Mutations at a nanobody interface with a DUF4242 domain

A tryptophan projecting from a helix was the most distinctive residue of the site studied here, on a DUF4242 domain-containing protein from a Chloroflexota bacterium. The binder was a 122-residue nanobody. All structures were computed, and the effect of each mutation was deduced from the predicted interface, not measured.

Target sequence: MNYYLAEMKLRVDAGSDLSWIRQVLDAACRRVDGASPGLKILSAVHIPDDGRLSCIVTAAGREDVQRLFDIALLPSARVLEVVDV

Starting nanobody: QVQLVESGGGLVQPGGSLRLSCAASGFTLDTGAMGWYRQAPGKQRELVARFIFGFSASYADSVKGRFTISGDNAKNTVYLQMNSLKPEDTAVYYCNAKDIDYADDNRVRHYWGQGTQVTVSS

Modelled complex:
């Protein structure tokens, strides 16, 4: 399993509830579990000053992370392999 | 252009049932989330139930087992079935929709209905 950083633009007005986005991502993980075993969202944060959603994901490959976002019907994400430090 | 129209509120005795409907226009229910919030006098608006199309539903602890949210994509409508109603369920119930506006730099949009009154009283 490798670590990936997934980033996308997501503009959010102050005080908005984003828990639905995490709920969507978690549901998408369950849907792909058979095809992408071991895919997990380790963290998901929104960076208000940048207007970006940033996720750390464990997966077998970059394609599994991209598929996750496609199934979740979320905006296209930039996916980078990263290392835990 | 997005409109949410609630219906189904009213006066009901404790233990009774009501079914709320929220019809959406200018918004496709295949994406995003729709749900119900409620606000009692003097209290903050609170989430009651949320429906993620194609995936799952979630509920506030205070309504689990009594309320059921569902969606009908063909009618662009979500429903809240409220059973075993209690006086503390008295509130204005608001339909809410959340979506991502790709044309506005992926801005998260929130849409609200005008609310429907639910009163649970003897």
């Amino acid at each position: 399993m490798n670590y990936y950083l997934a980033e996308m633009k997501l503009r959010v007005d102050a005080g908005s509830d984003l828990s639905w986005i995490r709920q969507v991502l978690d549901a998408a993980c369950r849907r792909v579990d058979g095809a992408s075993p071991g895919l997990k969202i380790l963290s998901a944060v929104h960076i208000p000053d940048d207007g970006r959603l940033s996720c750390i994901v464990t997966a077998a490959g970059r394609e599994d992370v991209q598929r996750l976002f496609d199934i979740a019907l979320l905006p296209s994400a930039r996916v980078l392999e990263v290392v835990d430090v | 252009q997005v409109q949410l129209v609630e219906s189904g509120g009213g006066l009901v005795q404790p233990g009774g049932s009501l079914r709320l409907s929220c019809a959406a226009s200018g918004f496709t229910l295949d994406t995003g989330a729709m749900g119900w919030y409620r606000q009692a006098p003097g209290k903050q608006r609170e989430l009651v139930a949320r429906f993620i199309f194609g995936f799952s539903a979630s509920y506030a602890d205070s309504v689990k087992g009594r309320f059921t949210i569902s969606g009908d994509n063909a009618k662009n409508t979500v429903y809240l079935q409220m059973n075993s109603l209690k006086p503390e369920d008295t509130a204005v119930y608001y339909c809410n929709a959340k979506d991502i506006d790709y044309a506005d730099d992926n801005r998260v949009r929130h849409y609200w209905g005008q609310g429907t009154q639910v009163t649970v009283s003897s």

Residues are numbered sequentially along each chain, not by an antibody scheme. In the starting model the tryptophan, target W20, met binder A33 from CDR1, R50 from CDR2, and K98 and I100 from CDR3. CDR2 extended along the helix to target R31, while CDR3 ran beside the target segment from K9 to D13 and reached a second loop at L73 to P75. Each mutant was made from, and compared with, the best design so far, termed the incumbent.

I100L+D105E seemed, in the prediction, to diminish affinity severely. In CDR3, I100 had nestled among target L10, W20 and P75, and D105 had lain against K9 and R11, forming a salt bridge with K9. The mutant could not be placed reliably on the target. Both mutations preserved chemical class, so altered branching or length may have been responsible, but their effects could not be separated. The starting design remained the incumbent.

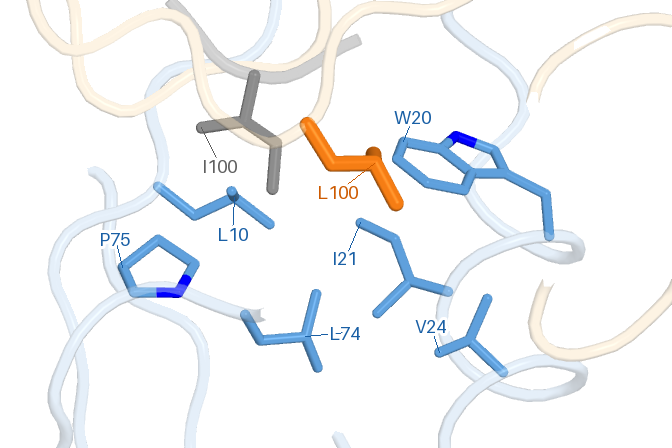
I100L overlaid on the earlier pose near target L10, W20 and P75, with the old side chain gray, the new one orange and target residues blue. The close-ups each come from a single predicted structure, whose polar contacts are dashed; the description keeps to bonds found in a majority of the models.

Y102R improved the predicted affinity for the target and was carried forward. Like the tyrosine, the CDR3 arginine hydrogen-bonded to the backbone of target L73 and rested against P75, while binder F55 lost contact with target I71. A flexible hydrogen-bond donor may suit the loop's carbonyls, although the contacts alone did not explain the gain.

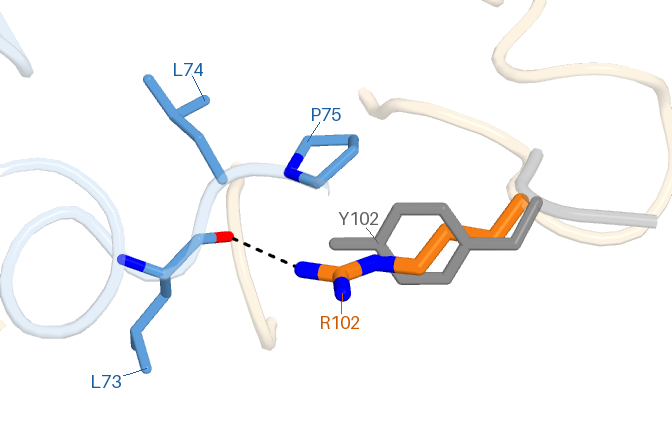
Y102R beside target L73, L74 and P75.

Were S56D adopted, the target was expected to be held about equally tightly. The CDR2 serine had only grazed target A27 and R30, whereas the aspartate formed a salt bridge with R30. Ion pairs at the edge of an interface often do little more than repay the cost of displacing water, which may have applied here. Serine was retained.

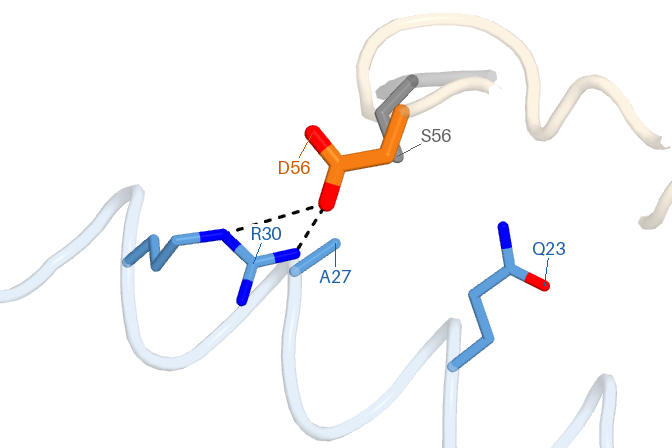
S56D with target Q23, A27 and R30.

For the R107D mutant, the modelled interface bound far worse. In CDR3, R107 had formed a salt bridge with target D13 and lain against R11 despite their like charges. With aspartate, no dependable complex emerged. The reversal presumably removed both contacts and set one acid near another, and it was discarded.

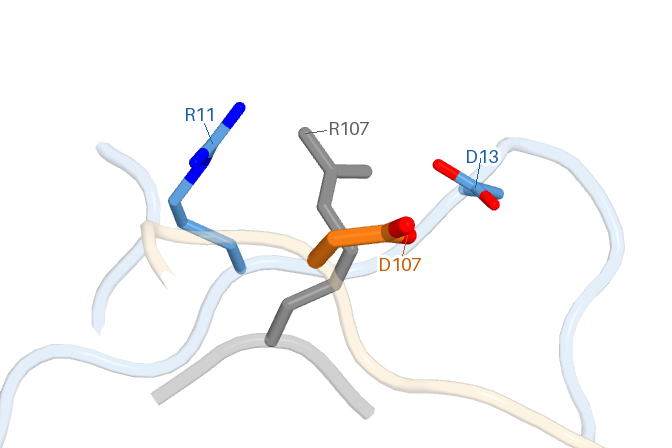
R107D overlaid on the earlier pose, with target R11 and D13.

With D105Y, binding was expected to fall far below that of the incumbent. The aspartate had paired with target K9 and touched R11, and the tyrosine mutant had no well-defined binding mode. Loss of the ion pair, or the difficulty of fitting a rigid ring into this part of CDR3, could have been the cause. Aspartate stayed.

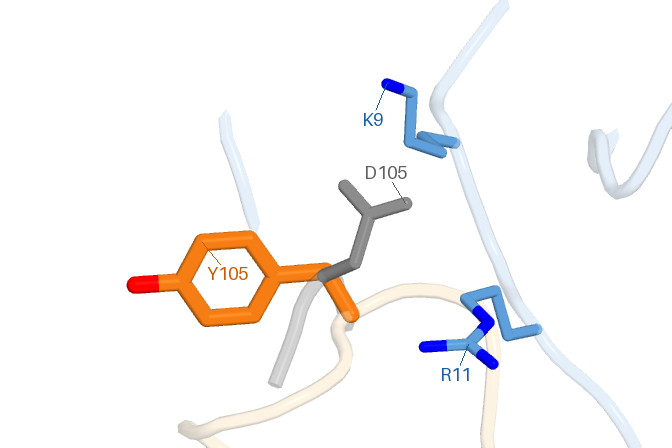
D105Y overlaid on the earlier pose, with target K9 and R11.

The result for F55L+D99F was an improvement in predicted binding, and both mutations entered the incumbent. In CDR2, leucine kept the phenylalanine's contacts with target A27 and R31 but not A28. Position 99 in CDR3 only brushed target W20, before and after. Elsewhere, binder R102 gained a hydrogen bond to the backbone of target L74, while binder T31 lost target L73 and binder H110 lost its hydrogen bond to target S16. Neither mutation could be credited alone.

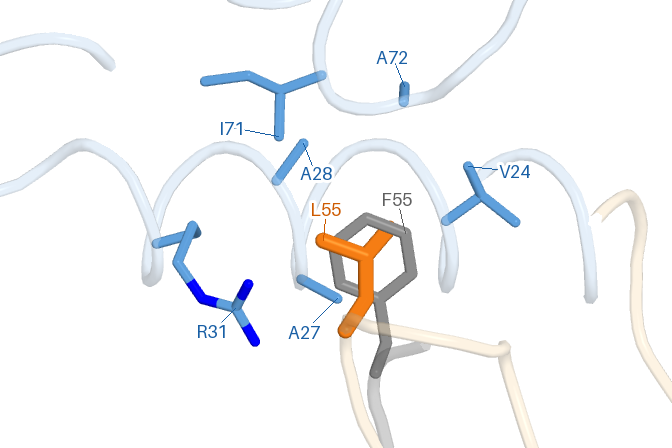
F55L among target V24, A27, A28, R31, I71 and A72.

A33M appeared to enhance the predicted affinity greatly and was kept. The CDR1 alanine had touched only target W20, whereas methionine reached Q23 as well. Binder T31 regained target L73, and binder N106 came against target L10. Meanwhile binder R50 lost both W20 and its salt bridge to target D17, and binder D105 lost its bridge to target K9. A long, pliable, nonpolar side chain probably filled space beside the indole that alanine had left empty, outweighing the lost ion pairs.

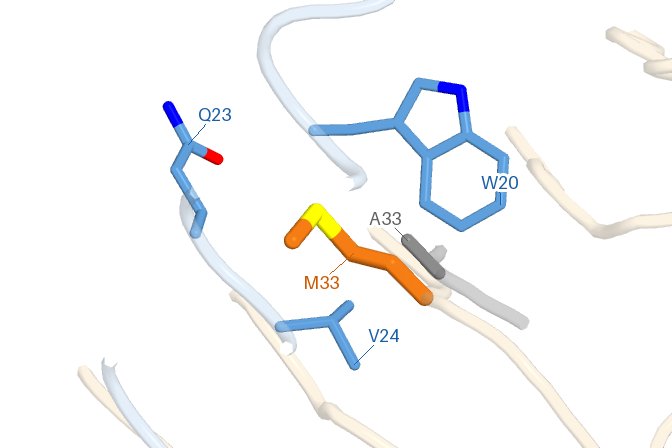
A33M with target W20, Q23 and V24.

S56A left the computed affinity essentially as it was. Serine now made only glancing contact with target A27 and R31, and alanine made no persistent contact at all. Together with S56D, this suggested that the position contributed little, and the incumbent stood.

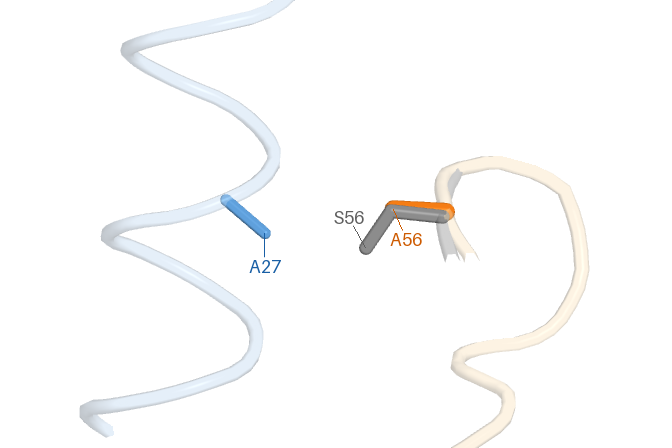
S56A near target A27.

Had F53M+N106V been adopted, the target would have been held far more weakly, according to the prediction. In CDR2, F53 had skimmed target L73, which methionine no longer did. In CDR3, N106 had hydrogen-bonded to the backbone of target K9 and lain against L10 and P75. Valine touched K9 and P75 and kept the main-chain bond to R11, but lost L10 and could not supply a side-chain hydrogen bond.

Binder D105 gained a salt bridge with target R11, and binder V108 a contact with V12. However, binder T31 and M33 parted from target L73 and Q23 respectively, and L55 lost a backbone hydrogen bond to target R31. Losing the asparagine amide was a plausible cause, though F53M could also have contributed. Neither mutation was kept.

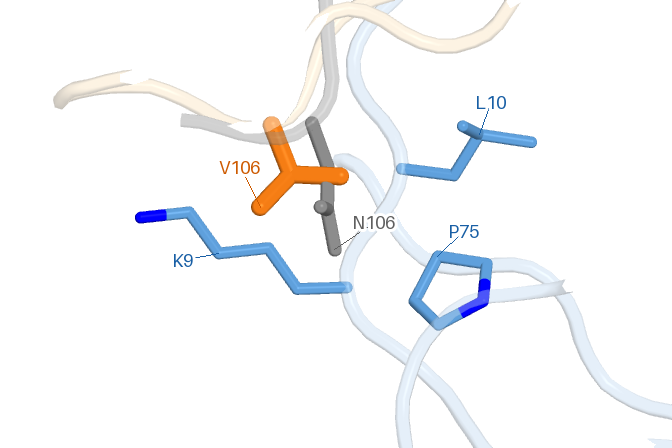
N106V with target K9, L10 and P75.

The T31V mutant was predicted to bind worse and was set aside. The CDR1 threonine had sat firmly against target L73, which valine scarcely reached. Since the two side chains are similar in shape, the hydroxyl may have helped to position the loop, an advantage that added hydrophobicity did not replace.

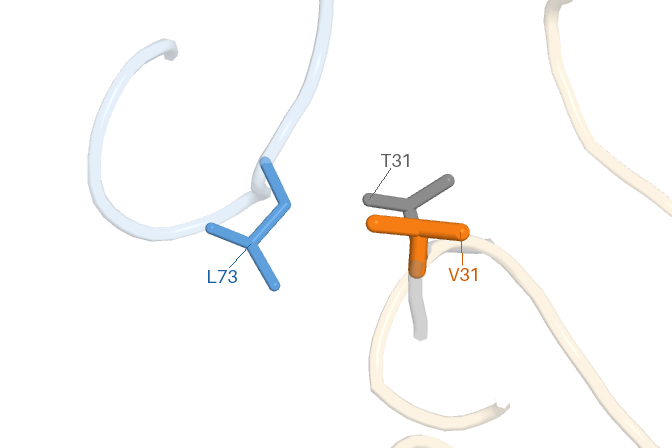
T31V beside target L73.

With D104E, binding was expected to stay level with the incumbent. The CDR3 aspartate had formed a salt bridge with target R11, whereas the glutamate mutant engaged R11 through a backbone hydrogen bond. One polar contact apparently served as well as the other, and aspartate was retained.

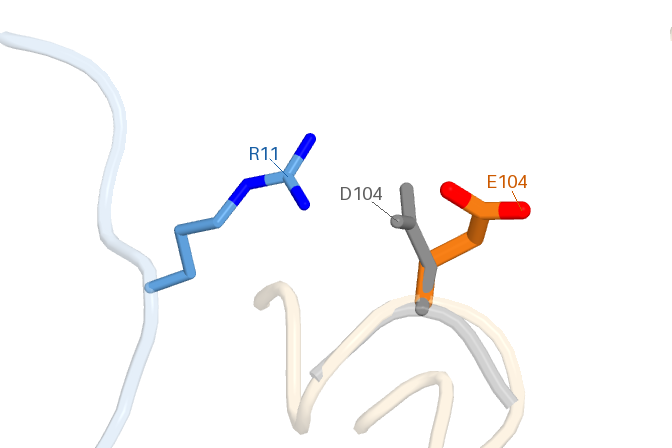
D104E beside target R11.

The verdict on R107G was that predicted binding deteriorated, so arginine stayed. Glycine gave up the salt bridge to target D13 and nearly all contact with R11. Binder V108 gained target V12, but binder R109 came close to the like-charged R11. The penalty was smaller than for R107D, albeit in a different background, consistent with removal of a useful side chain costing less than reversal of its charge.

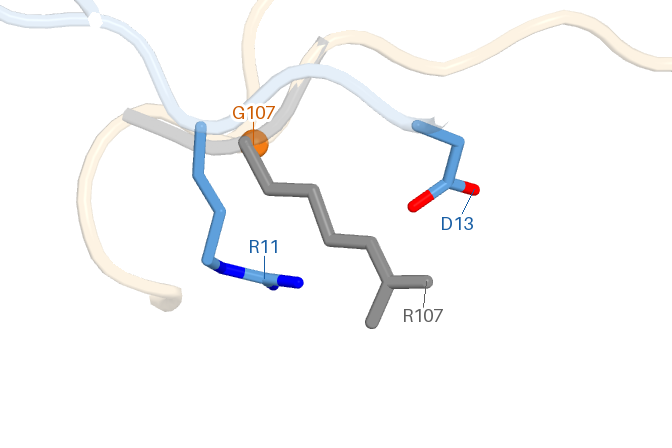
R107G with target R11 and D13.

F99I seemed to diminish the modelled affinity and was not retained. Both side chains made only marginal contact with target W20, although binder N106 lost its contact with target L10. The effect was therefore probably indirect, perhaps through the conformation of CDR3.

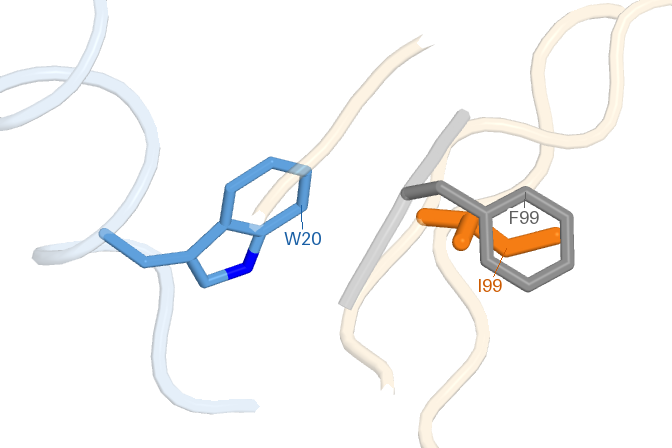
F99I near target W20.

F99M weakened the predicted affinity and was likewise dropped. Methionine also only brushed target W20; binder H110 gained contact with target D17, and binder T31 lost L73. With both a branched and a flexible replacement disfavored, hydrophobicity alone seemed insufficient, and the aromatic ring may have supported the binder's own loops.

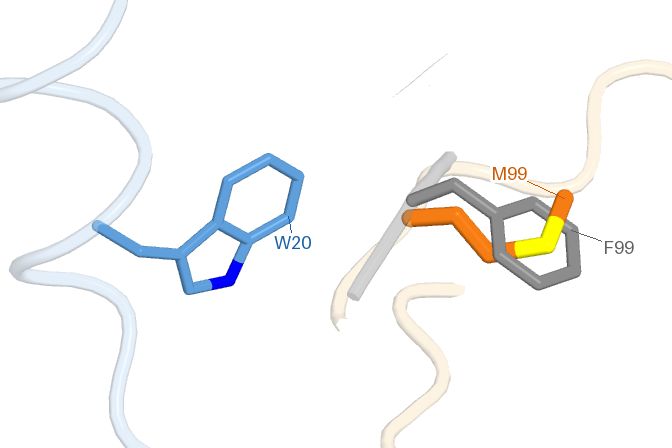
F99M near target W20.

Were R102K adopted, the target would be held about as tightly, by the prediction. Lysine preserved the contact with target P75 but not the hydrogen bond to the backbone of L74, while binder H110 gained a hydrogen bond to target W20. A long basic side chain against the proline may have mattered more than that particular backbone bond. Arginine remained.

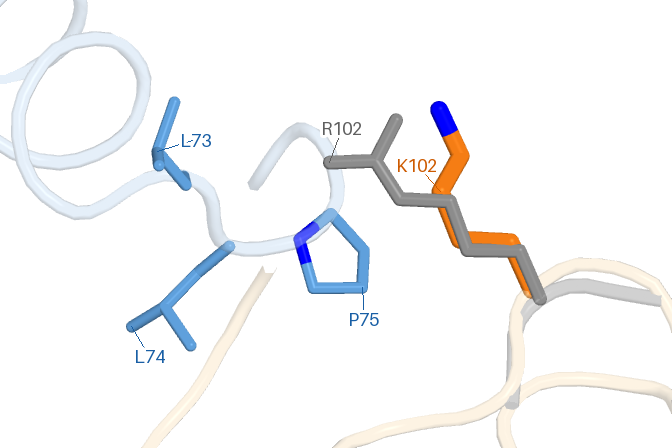
R102K beside target L73, L74 and P75.

For the D105K mutant, the computed interface bound no differently, and the incumbent was unchanged. Aspartate, by now without its bridge to target K9, simply lay against R11, as did lysine. Negative charge was thus apparently dispensable in this background. The earlier result with tyrosine could have reflected either the ring's bulk or a greater reliance on the K9 bridge at that stage.

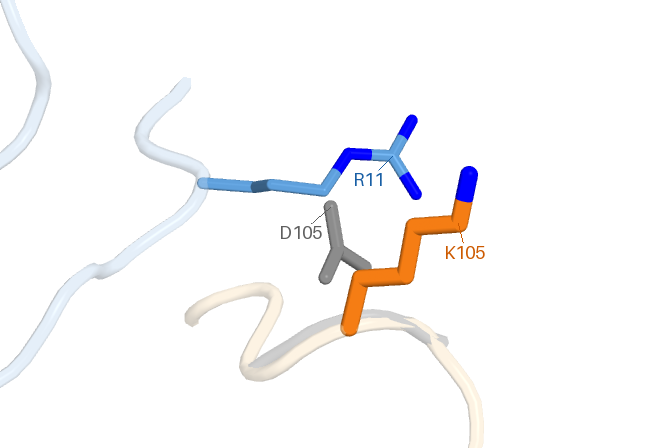
D105K beside target R11.

With K98G, binding was expected to decrease relative to the incumbent. The CDR3 lysine had lain along target W20, which glycine hardly touched. Binder R50 returned to target D17 and W20, and binder I52 met Q23, but binder T31, M33 and R102 lost their respective contacts with target L73, Q23 and the L74 backbone. Lysine's methylene chain probably helped to cover the indole and keep its neighbors in place, and it was retained.

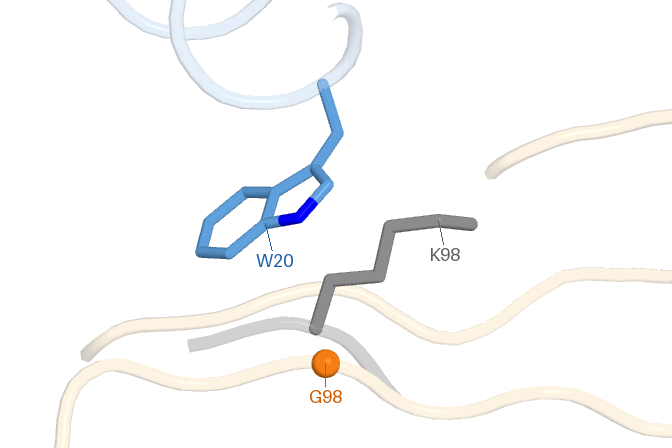
K98G beside target W20.

The finding for D104G was that predicted binding held steady. Glycine lost the salt bridge to target R11 and made no lasting contact of its own. The adjacent binder D105 took up bridges to both K9 and R11, while binder N106 lost target L10. The neighboring acid may have compensated, and the mutation was not adopted.

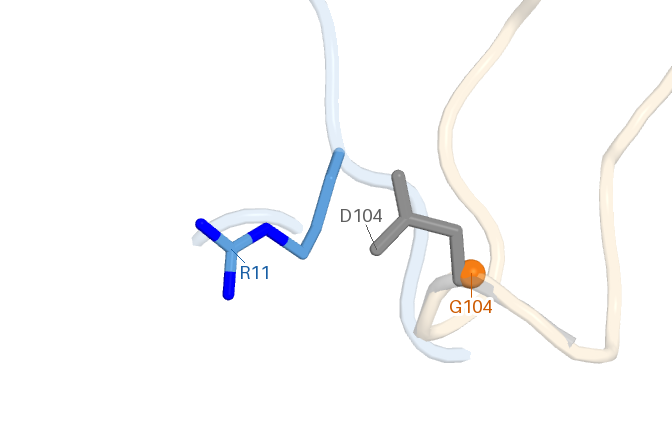
D104G near target R11.

G54I appeared to reduce the predicted affinity and was rejected. The backbone hydrogen bond from this CDR2 position to target R31 survived, but binder T31 lost target L73. A bulky, branched residue may have strained a turn suited to glycine or displaced the neighboring CDR1.

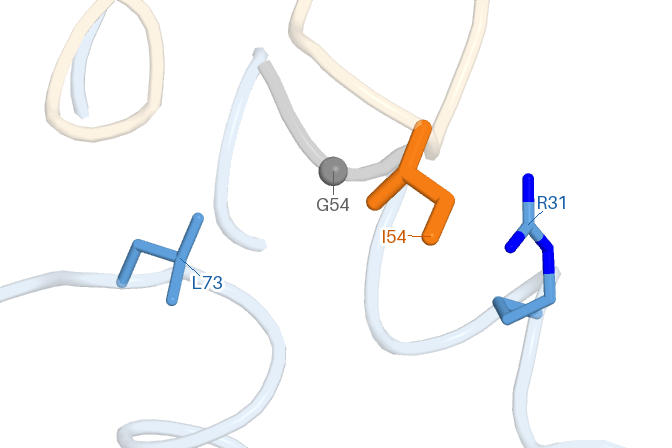
G54I with target R31 and L73.

The best design overall was therefore A33M+F55L+D99F+Y102R. It had a confidently modelled interface and was predicted to bind far better than the starting nanobody.

Final nanobody: QVQLVESGGGLVQPGGSLRLSCAASGFTLDTGMMGWYRQAPGKQRELVARFIFGLSASYADSVKGRFTISGDNAKNTVYLQMNSLKPEDTAVYYCNAKFIDRADDNRVRHYWGQGTQVTVSS

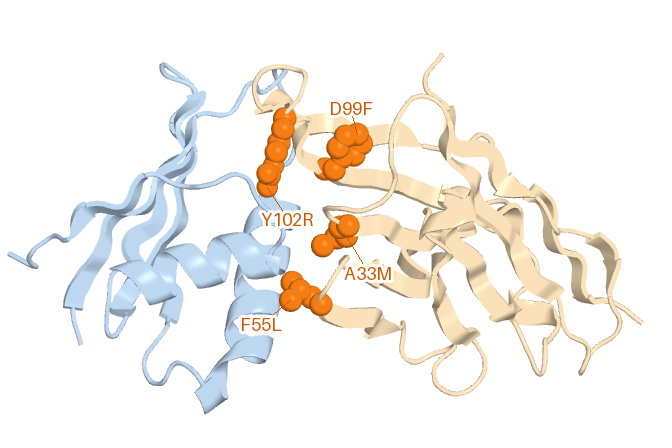
The whole final complex, with the target pale blue, the binder pale orange and side chains that differ from the start shown as orange spheres.

Taken together, the predictions favored a binder that enclosed target W20 with aliphatic surface. Methionine at position 33 gave the clearest gain from a single mutation, and lysine at 98 was preferred to glycine. Binder I100 and V108 completed the enclosure, although neither was varied alone. Along the helix, I52 and L55 covered target V24, A27, A28 and R31, with glycine preferred to isoleucine at 54. At the target's L73 to P75 loop, the models favored threonine at 31 and a long basic residue at 102. Phenylalanine was preferred at 99 despite its minimal direct contact.

The target's K9 to D13 segment was held by main-chain hydrogen bonds from binder N106 and V108, by the N106 amide, and by R107, whose length and positive charge suited target D13. Salt bridges from binder positions 56 and 104 made little predicted difference, and position 105 accepted lysine in the later background. The predictions argued against an acid or glycine at 107, tyrosine at 105, valine at 31 and aliphatic replacements at 99, and against the pairs I100L+D105E and F53M+N106V. Overall, they favored close packing around the tryptophan and preserved loop geometry over additional ion pairs at the rim.